# Side-chain swaps in a nanobody against an AlpA-like protein

The target is the prophage CP4-57 regulatory, AlpA-like protein from Pseudomonas.

Target sequence: MHLDTQKTLIRQSSLIEHLDLSRSGLDKLRKKDATFPKPIKDGPHRQATNFYVVAEVEAWIQAQIEKRDNA

Starting nanobody, numbered sequentially along the chain: EVQLVESGGGVVQPGGSLRLSCAASGFVRLISIDYWYRQAAGIERELIARIHALGGTNYVDSVKGRFTISRDNSENTMYLQMNSLRAEDTGLYYCAKTIPDFERDDVTIWGQGTLVTVSS

Structure prediction before any mutation:
């Protein structure tokens, strides 16, 4: 499978920073909220870094804003 | 490309208030961290406030309780409300935005600055 990494993916470490989470905080969020985007592994090894689809994360962020605003 | 333009700077007496704006143009990504920095003459630029993608905020101690960072995503604009201004708050205020880049360090984009002068 060839993944397009140029414009559509974010590394887990960058995502954690932008969301103001710890790694364990992200793990808890993923278990707690079934709507949070699922990670993709992309690399030559089984220990490859998790990535997330940017569009999915931004849709999730938008949905959280709408929940807060009772929309 | 994204461009940032600050506004709202001016001259104010100690104890006064100002509201700074940082308007973003171009493609604006929700996954970002937005910042306010300031620079007094002869001193390195210092971070004073930031706001994360989900709205979490942080402030340096010298401005806590006096300054409030906020963001209106529908207007692509970030704000800094500055209350109880002091002479030491005088300086050039910059907004900045950090956005993710794949496989590399995040990219930081800077505005050109707006001058705040607090004088008696």
């Amino acid at each position: 499978m060839h993944l397009d990494t140029q414009k559509t993916l974010i590394r887990q470490s960058s995502l954690i920073e932008h969301l103001d989470l710890s790694r364990s905080g992200l793990d808890k969020l993923r278990k707690k909220d079934a709507t949070f985007p699922k990670p993709i592994k992309d690399g030559p090894h089984r220990q490859a870094t998790n990535f997330y689809v940017v569009a999915e994360v931004e849709a999730w962020i938008q949905a959280q804003i709408e929940k807060r605003d009772n929309a | 490309e994204v461009q940032l333009v600050e506004s709202g700077g001016g001259v104010v007496q100690p104890g006064g208030s100002l509201r700074l704006s940082c308007a973003a143009s171009g493609f604006v990504r929700l996954i970002s961290i937005d910042y306010w920095y300031r620079q007094a003459a002869g001193i390195e630029r210092e971070l004073i406030a930031r706001i994360h993608a989900l709205g979490g905020t942080n402030y340096v101690d010298s401005v806590k309780g006096r300054f409030t960072i906020s963001r209106d995503n529908s207007e692509n604009t970030m704000y800094l409300q500055m209350n109880s201004l002091r002479a030491e708050d005088t300086g050039l205020y910059y907004c900045a935005k950090t956005i993710p880049d794949f496989e590399r360090d995040d990219v930081t984009i800077w505005g050109q600055g707006t001058l705040v002068t607090v004088s008696s």

All structures and binding effects described here are computed, not measured.

## A53F and E103Y

Combining A53F in the nanobody's CDR2 with E103Y in CDR3 gives a mutant predicted to bind worse than the starting design. Both swaps introduce aromatic rings, but neither design has a reliable placement on the target, so contacts cannot explain the difference. The starting design remains the template, the best design so far.

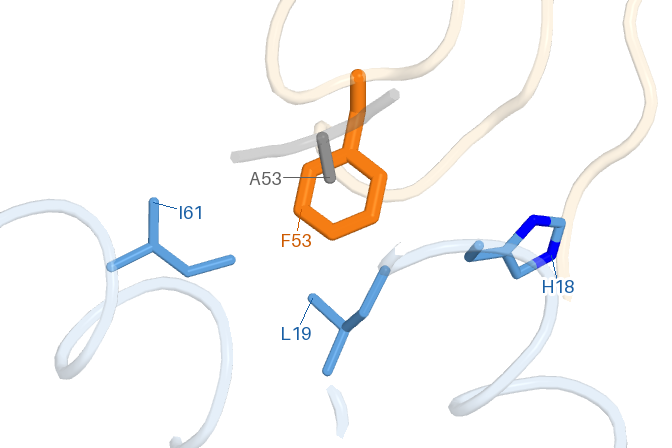
Binder swap A53F, with the old side chain gray, the new one orange, and target H18, L19 and I61 blue. Throughout, dashed lines are the polar contacts of just the one model drawn; the text counts only contacts that most of the models share.

## G56T

The CDR2 swap G56T is predicted to bind better. The nanobody now settles into a defined position, where T56 rests against target D20 and hydrogen-bonds to it. Threonine offers a hydroxyl suited to an aspartate, and it may also steady a loop that glycine leaves flexible. G56T joins the template.

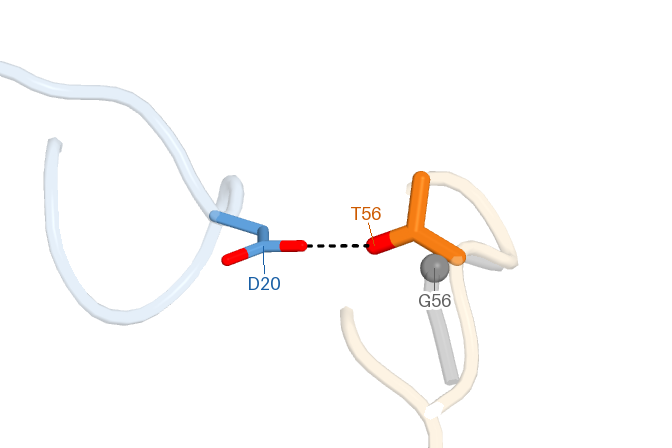
Binder swap G56T beside target D20.

## I31W and L54M

With I31W in CDR1 and L54M in CDR2, predicted binding is far worse. In the template, I31 touches target H18, V54, V57 and E58, while L54 meets target L19, W60 and I61. The mutant has no dependable binding geometry. Tryptophan may crowd this largely hydrophobic helical surface, or methionine may fit it less well, but their effects cannot be separated.

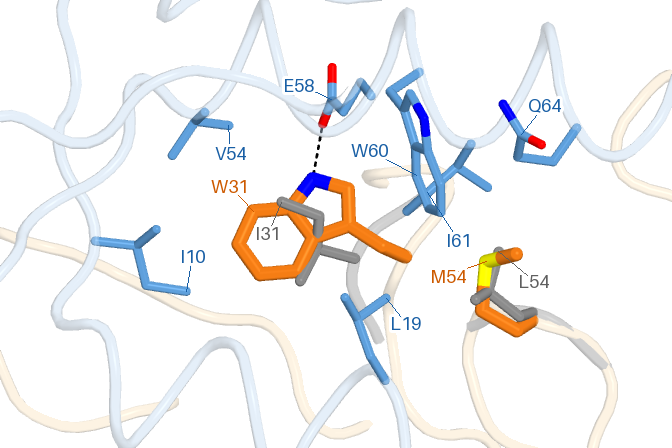
Binder swaps I31W and L54M with target I10, L19, V54, E58, W60, I61 and Q64.

## T56V

The T56V mutant is expected to bind worse. Valine keeps threonine's branched shape but replaces the hydroxyl with a methyl, and the nanobody's placement becomes uncertain. A nonpolar group is probably a poor neighbor for the carboxylate of target D20. The template keeps T56.

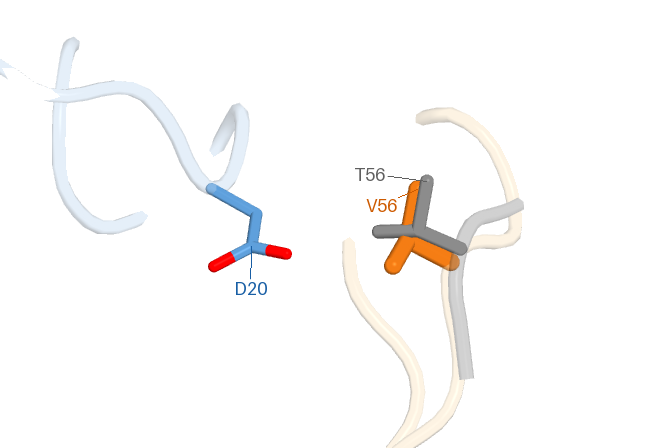
Binder swap T56V next to target D20.

## I33Y and F102I

Pairing I33Y in CDR1 with F102I in CDR3 makes modelled binding much worse. Template I33 lies against target E17 and H18, and F102 against target T8, L9 and V54. Tyrosine may be too large for its site, but with two swaps and no trustworthy structure for the mutant, the cause stays open.

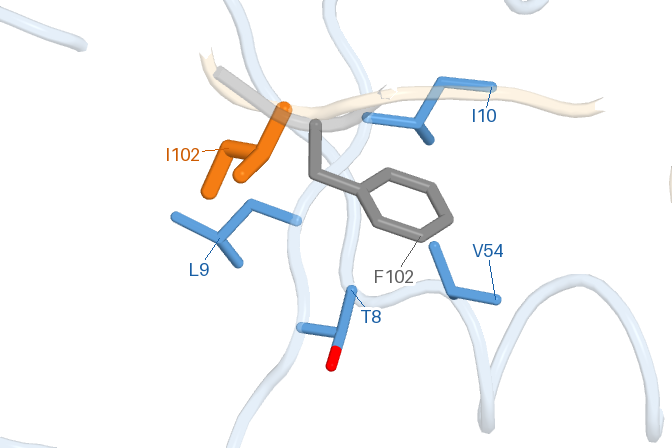
Binder swap F102I with target T8, L9, I10 and V54.

## A53L

On its own, A53L is predicted to bind far worse. The backbone of binder A53 hydrogen-bonds to the backbone of target H18, which requires the chains to approach closely. With leucine, no convincing complex forms. The likely reason is that this spot has little room for a larger side chain.

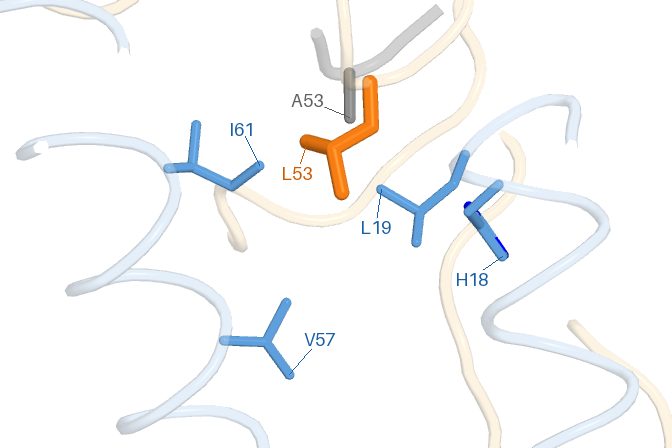
Binder swap A53L with target H18, L19, V57 and I61.

## H52G

The CDR2 swap H52G leaves predicted binding about the same. Binder H52 leans on target H18 and D20, whereas glycine hardly reaches them. Binder T56 also loses its hydrogen bond to target D20, and F102 its packing with target T8 and L9. None of these contacts seems indispensable, at least with glycine here. The template retains H52.

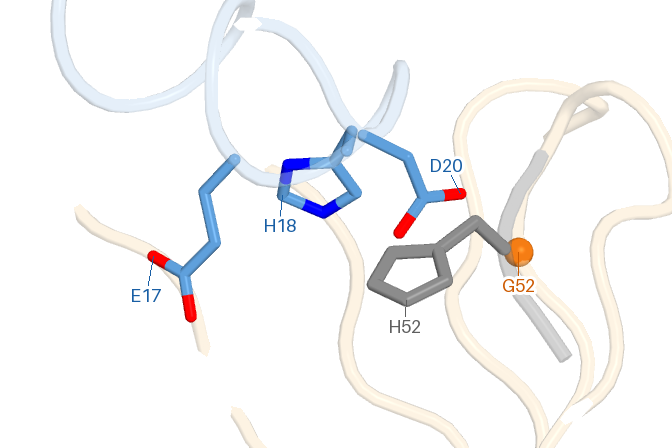
Binder swap H52G near target E17, H18 and D20.

## H52Q

At the same position, H52Q is predicted to bind worse. The histidine ring that meets target H18 and D20 gives way to a flexible amide, and the complex is no longer well defined. Since glycine is tolerated, a poor fit of glutamine is more plausible than a need for the ring.

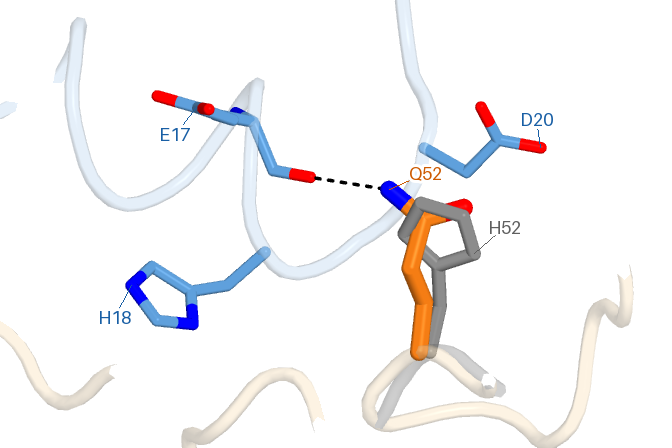
Binder swap H52Q near target E17, H18 and D20.

## D101P

Computed binding is essentially unchanged by D101P in CDR3. Aspartate only grazes target R11, and proline only grazes target L9, suggesting a position at the fringe of the interface. Binder L30 gains contact with target Q62 without evident benefit. The swap is not carried forward.

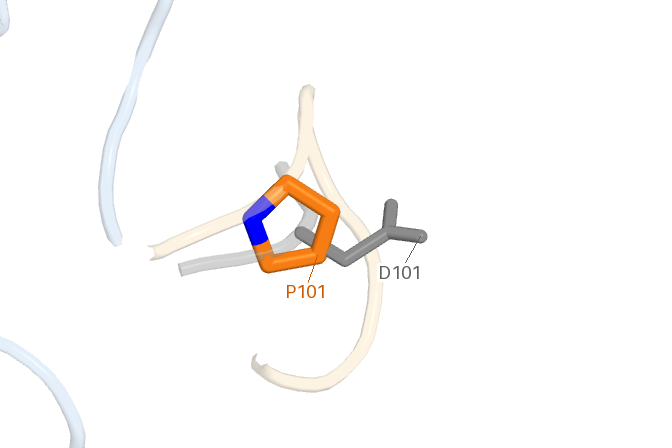
Binder swap D101P, with no target residue close enough to draw.

## A53H and F102Y

The mutant carrying A53H and F102Y is expected to bind far worse. In the template, A53 shares a backbone hydrogen bond with target H18, and F102 touches target T8, L9 and V54. The mutant cannot be placed reliably. Crowding at position 53 would agree with A53L, although the added hydroxyl at 102 could also contribute.

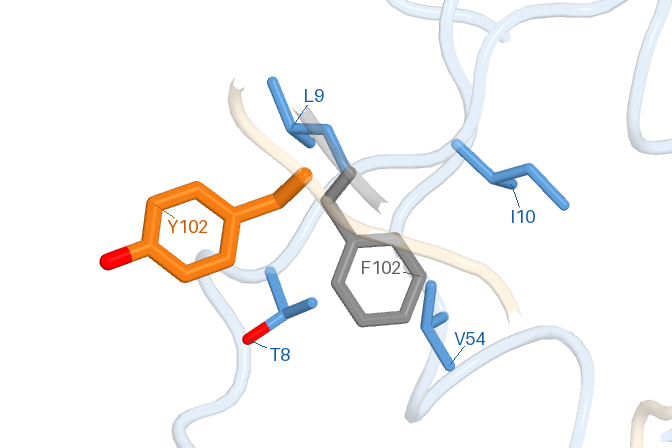
Binder swap F102Y with target T8, L9, I10 and V54.

## F102W

F102W is predicted to bind about as well as the template. Tryptophan lies against target K7 instead of T8, L9 and V54. Elsewhere, binder L30 gains target Q62, R29 leaves target V54, and R104 loses a backbone hydrogen bond to target R11. This part of CDR3 appears able to rearrange at little net cost. F102 stays.

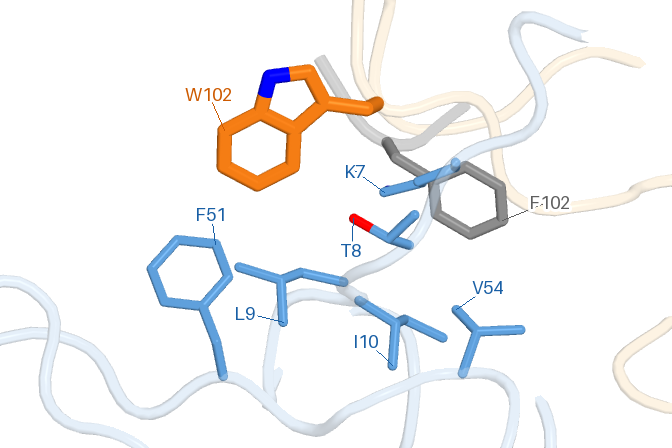
Binder swap F102W with target K7, T8, L9, I10, F51 and V54.

## L54A

With L54A in CDR2, the nanobody is predicted to bind much worse. Leucine covers a hydrophobic patch made of target L19, W60 and I61, whereas the alanine mutant finds no clear position. A lone methyl is probably too short to bury this patch, which points to L54 as an anchor.

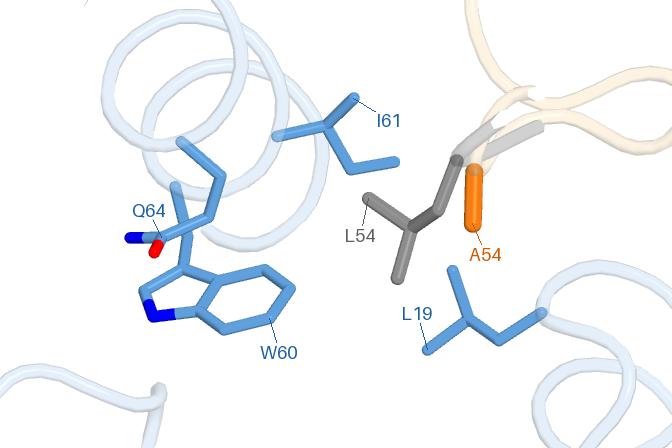
Binder swap L54A with target L19, W60, I61 and Q64.

## D106T

With D106T in CDR3, the nanobody is predicted to bind far better. Aspartate hydrogen-bonds to target S14 and H18, but it also holds a negative charge close to target E17. Neutral threonine only brushes target I10, S14 and H18. Relief of charge repulsion plausibly outweighs the lost hydrogen bonds.

Packing shifts elsewhere too. Binder L30 gains target I61 and Q62, P100 moves from target I10 to V54, and F102 leaves target T8 and L9. The template now carries G56T and D106T.

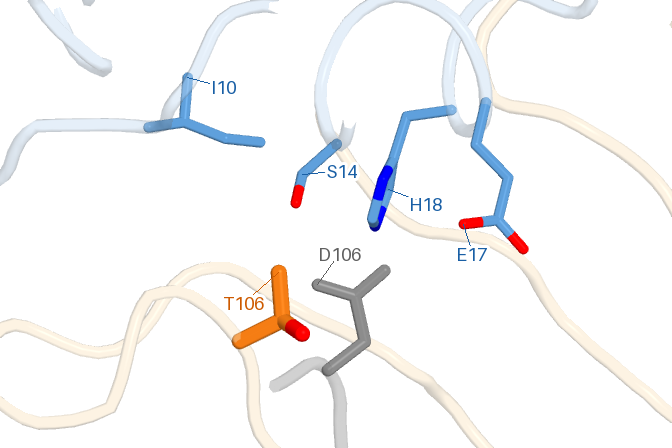
Binder swap D106T with target I10, S14, E17 and H18.

## H52A and F102P

Together, H52A and F102P give worse predicted binding. Alanine keeps little of histidine's contact with target H18 and D20, and binder T56 loses its hydrogen bond to D20. Template F102 now rests on target Q6, while proline merely skims target T8. Because H52G is tolerated in the earlier template, proline's constraint on CDR3 is a possible cause, but neither swap is tested alone.

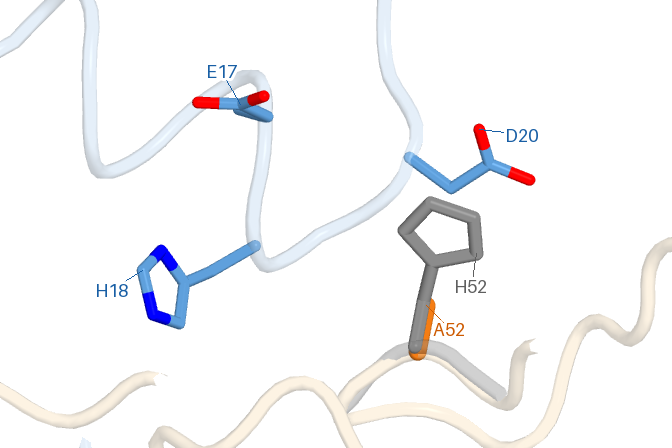
Binder swap H52A near target E17, H18 and D20.

## L30R

The CDR1 mutant L30R is expected to bind far worse. Leucine sits against target E58, I61 and Q62, and its backbone hydrogen-bonds to E58. The mutant docks differently, with arginine against target E17 and H18. A long, charged side chain probably cannot replace leucine's nonpolar packing along the helix.

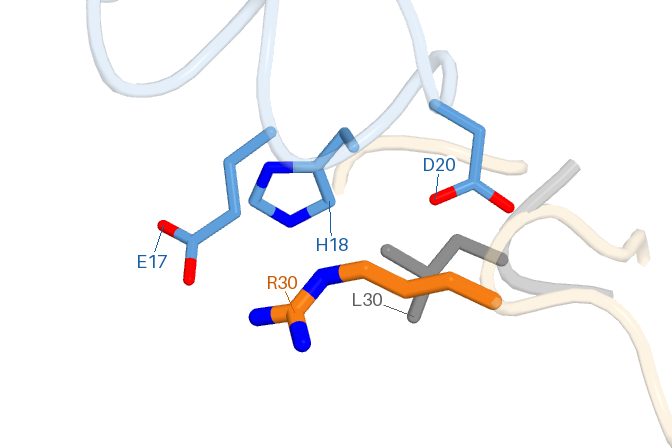
Binder swap L30R with target E17, H18 and D20, the old binder overlaid on the new pose.

## I99Y

Modelled binding is worse with I99Y in CDR3. Both side chains make only glancing contact with target H18, and binder P100 gains packing against target I10. The contacts do not explain the decline, and the template keeps I99.

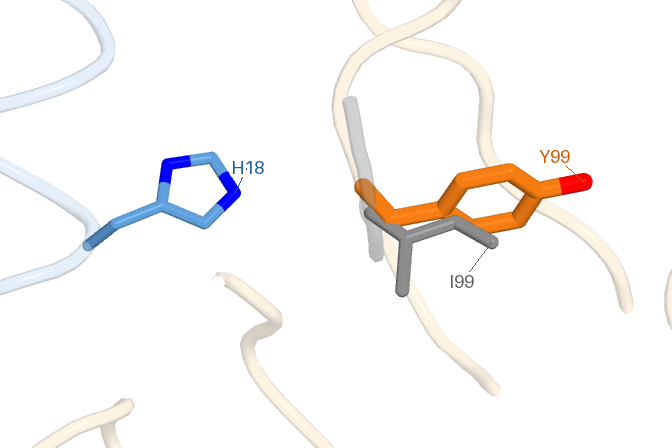
Binder swap I99Y near target H18.

## R29Y and I31L

Combining R29Y and I31L in CDR1 gives a mutant predicted to bind better. Tyrosine keeps arginine's packing against target V54 and E58 but gives up the salt bridge to E58. Leucine keeps isoleucine's contacts with target H18 and V57 and the backbone hydrogen bond to E58, while trading packing on V54 and E58 for I10, L15 and I61.

Leucine may fit the hydrophobic surface between the target's helices more fully, though either swap could supply the gain. Both enter the template.

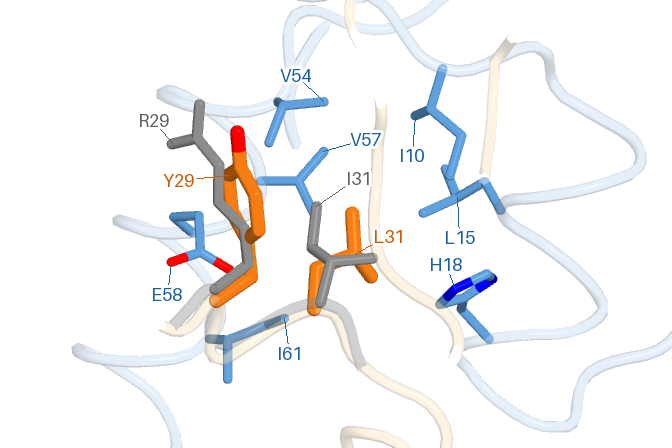
Binder swaps I31L and R29Y with target I10, L15, H18, V54, V57, E58 and I61.

## The resulting design

The best design overall carries R29Y, I31L, G56T and D106T, and is predicted to bind far better than the start, with a well-defined modelled interface.

Final sequence: EVQLVESGGGVVQPGGSLRLSCAASGFVYLLSIDYWYRQAAGIERELIARIHALGTTNYVDSVKGRFTISRDNSENTMYLQMNSLRAEDTGLYYCAKTIPDFERDTVTIWGQGTLVTVSS

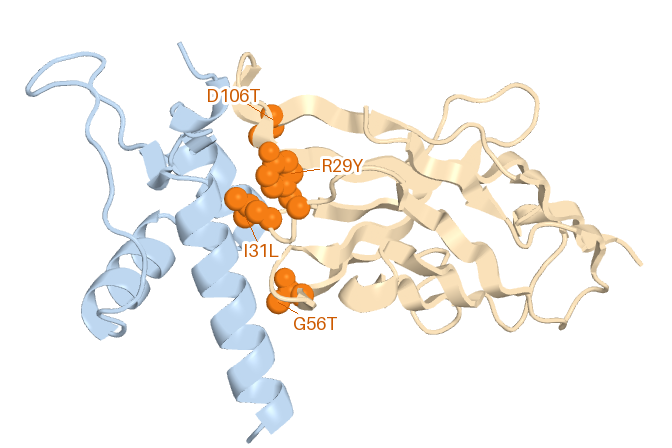
The whole final complex, with the target pale blue, the binder pale orange, and side chains that differ from the start as orange spheres.

## What this target wants from a binder

The predictions favor medium-sized aliphatic side chains against the target's helices. Binder L54 covers target L19, W60 and I61, L30 lies along target E58, I61 and Q62, and L31 reaches target I10, L15, H18, V57 and I61. Binder Y29 and I33 extend this packing, with Y29 and L31 supported only as a pair.

Around target S14 to D20, the predictions favor small, uncharged residues: alanine at binder position 53 for the close backbone approach to H18, threonine at 56 to partner D20, and threonine at 106 in place of an acid near E17. Negative charge looks better placed at binder D105, which forms a salt bridge with target R11, although no swap tests it.

The single swaps to avoid are those that add bulk at 53, shorten L54, put arginine at 30, or introduce valine at 56, glutamine at 52 or tyrosine at 99. Large aromatics at 31 and 33 are suspect, but appear only in double mutants. Glycine at 52, proline at 101 and tryptophan at 102 are tolerated without a predicted gain.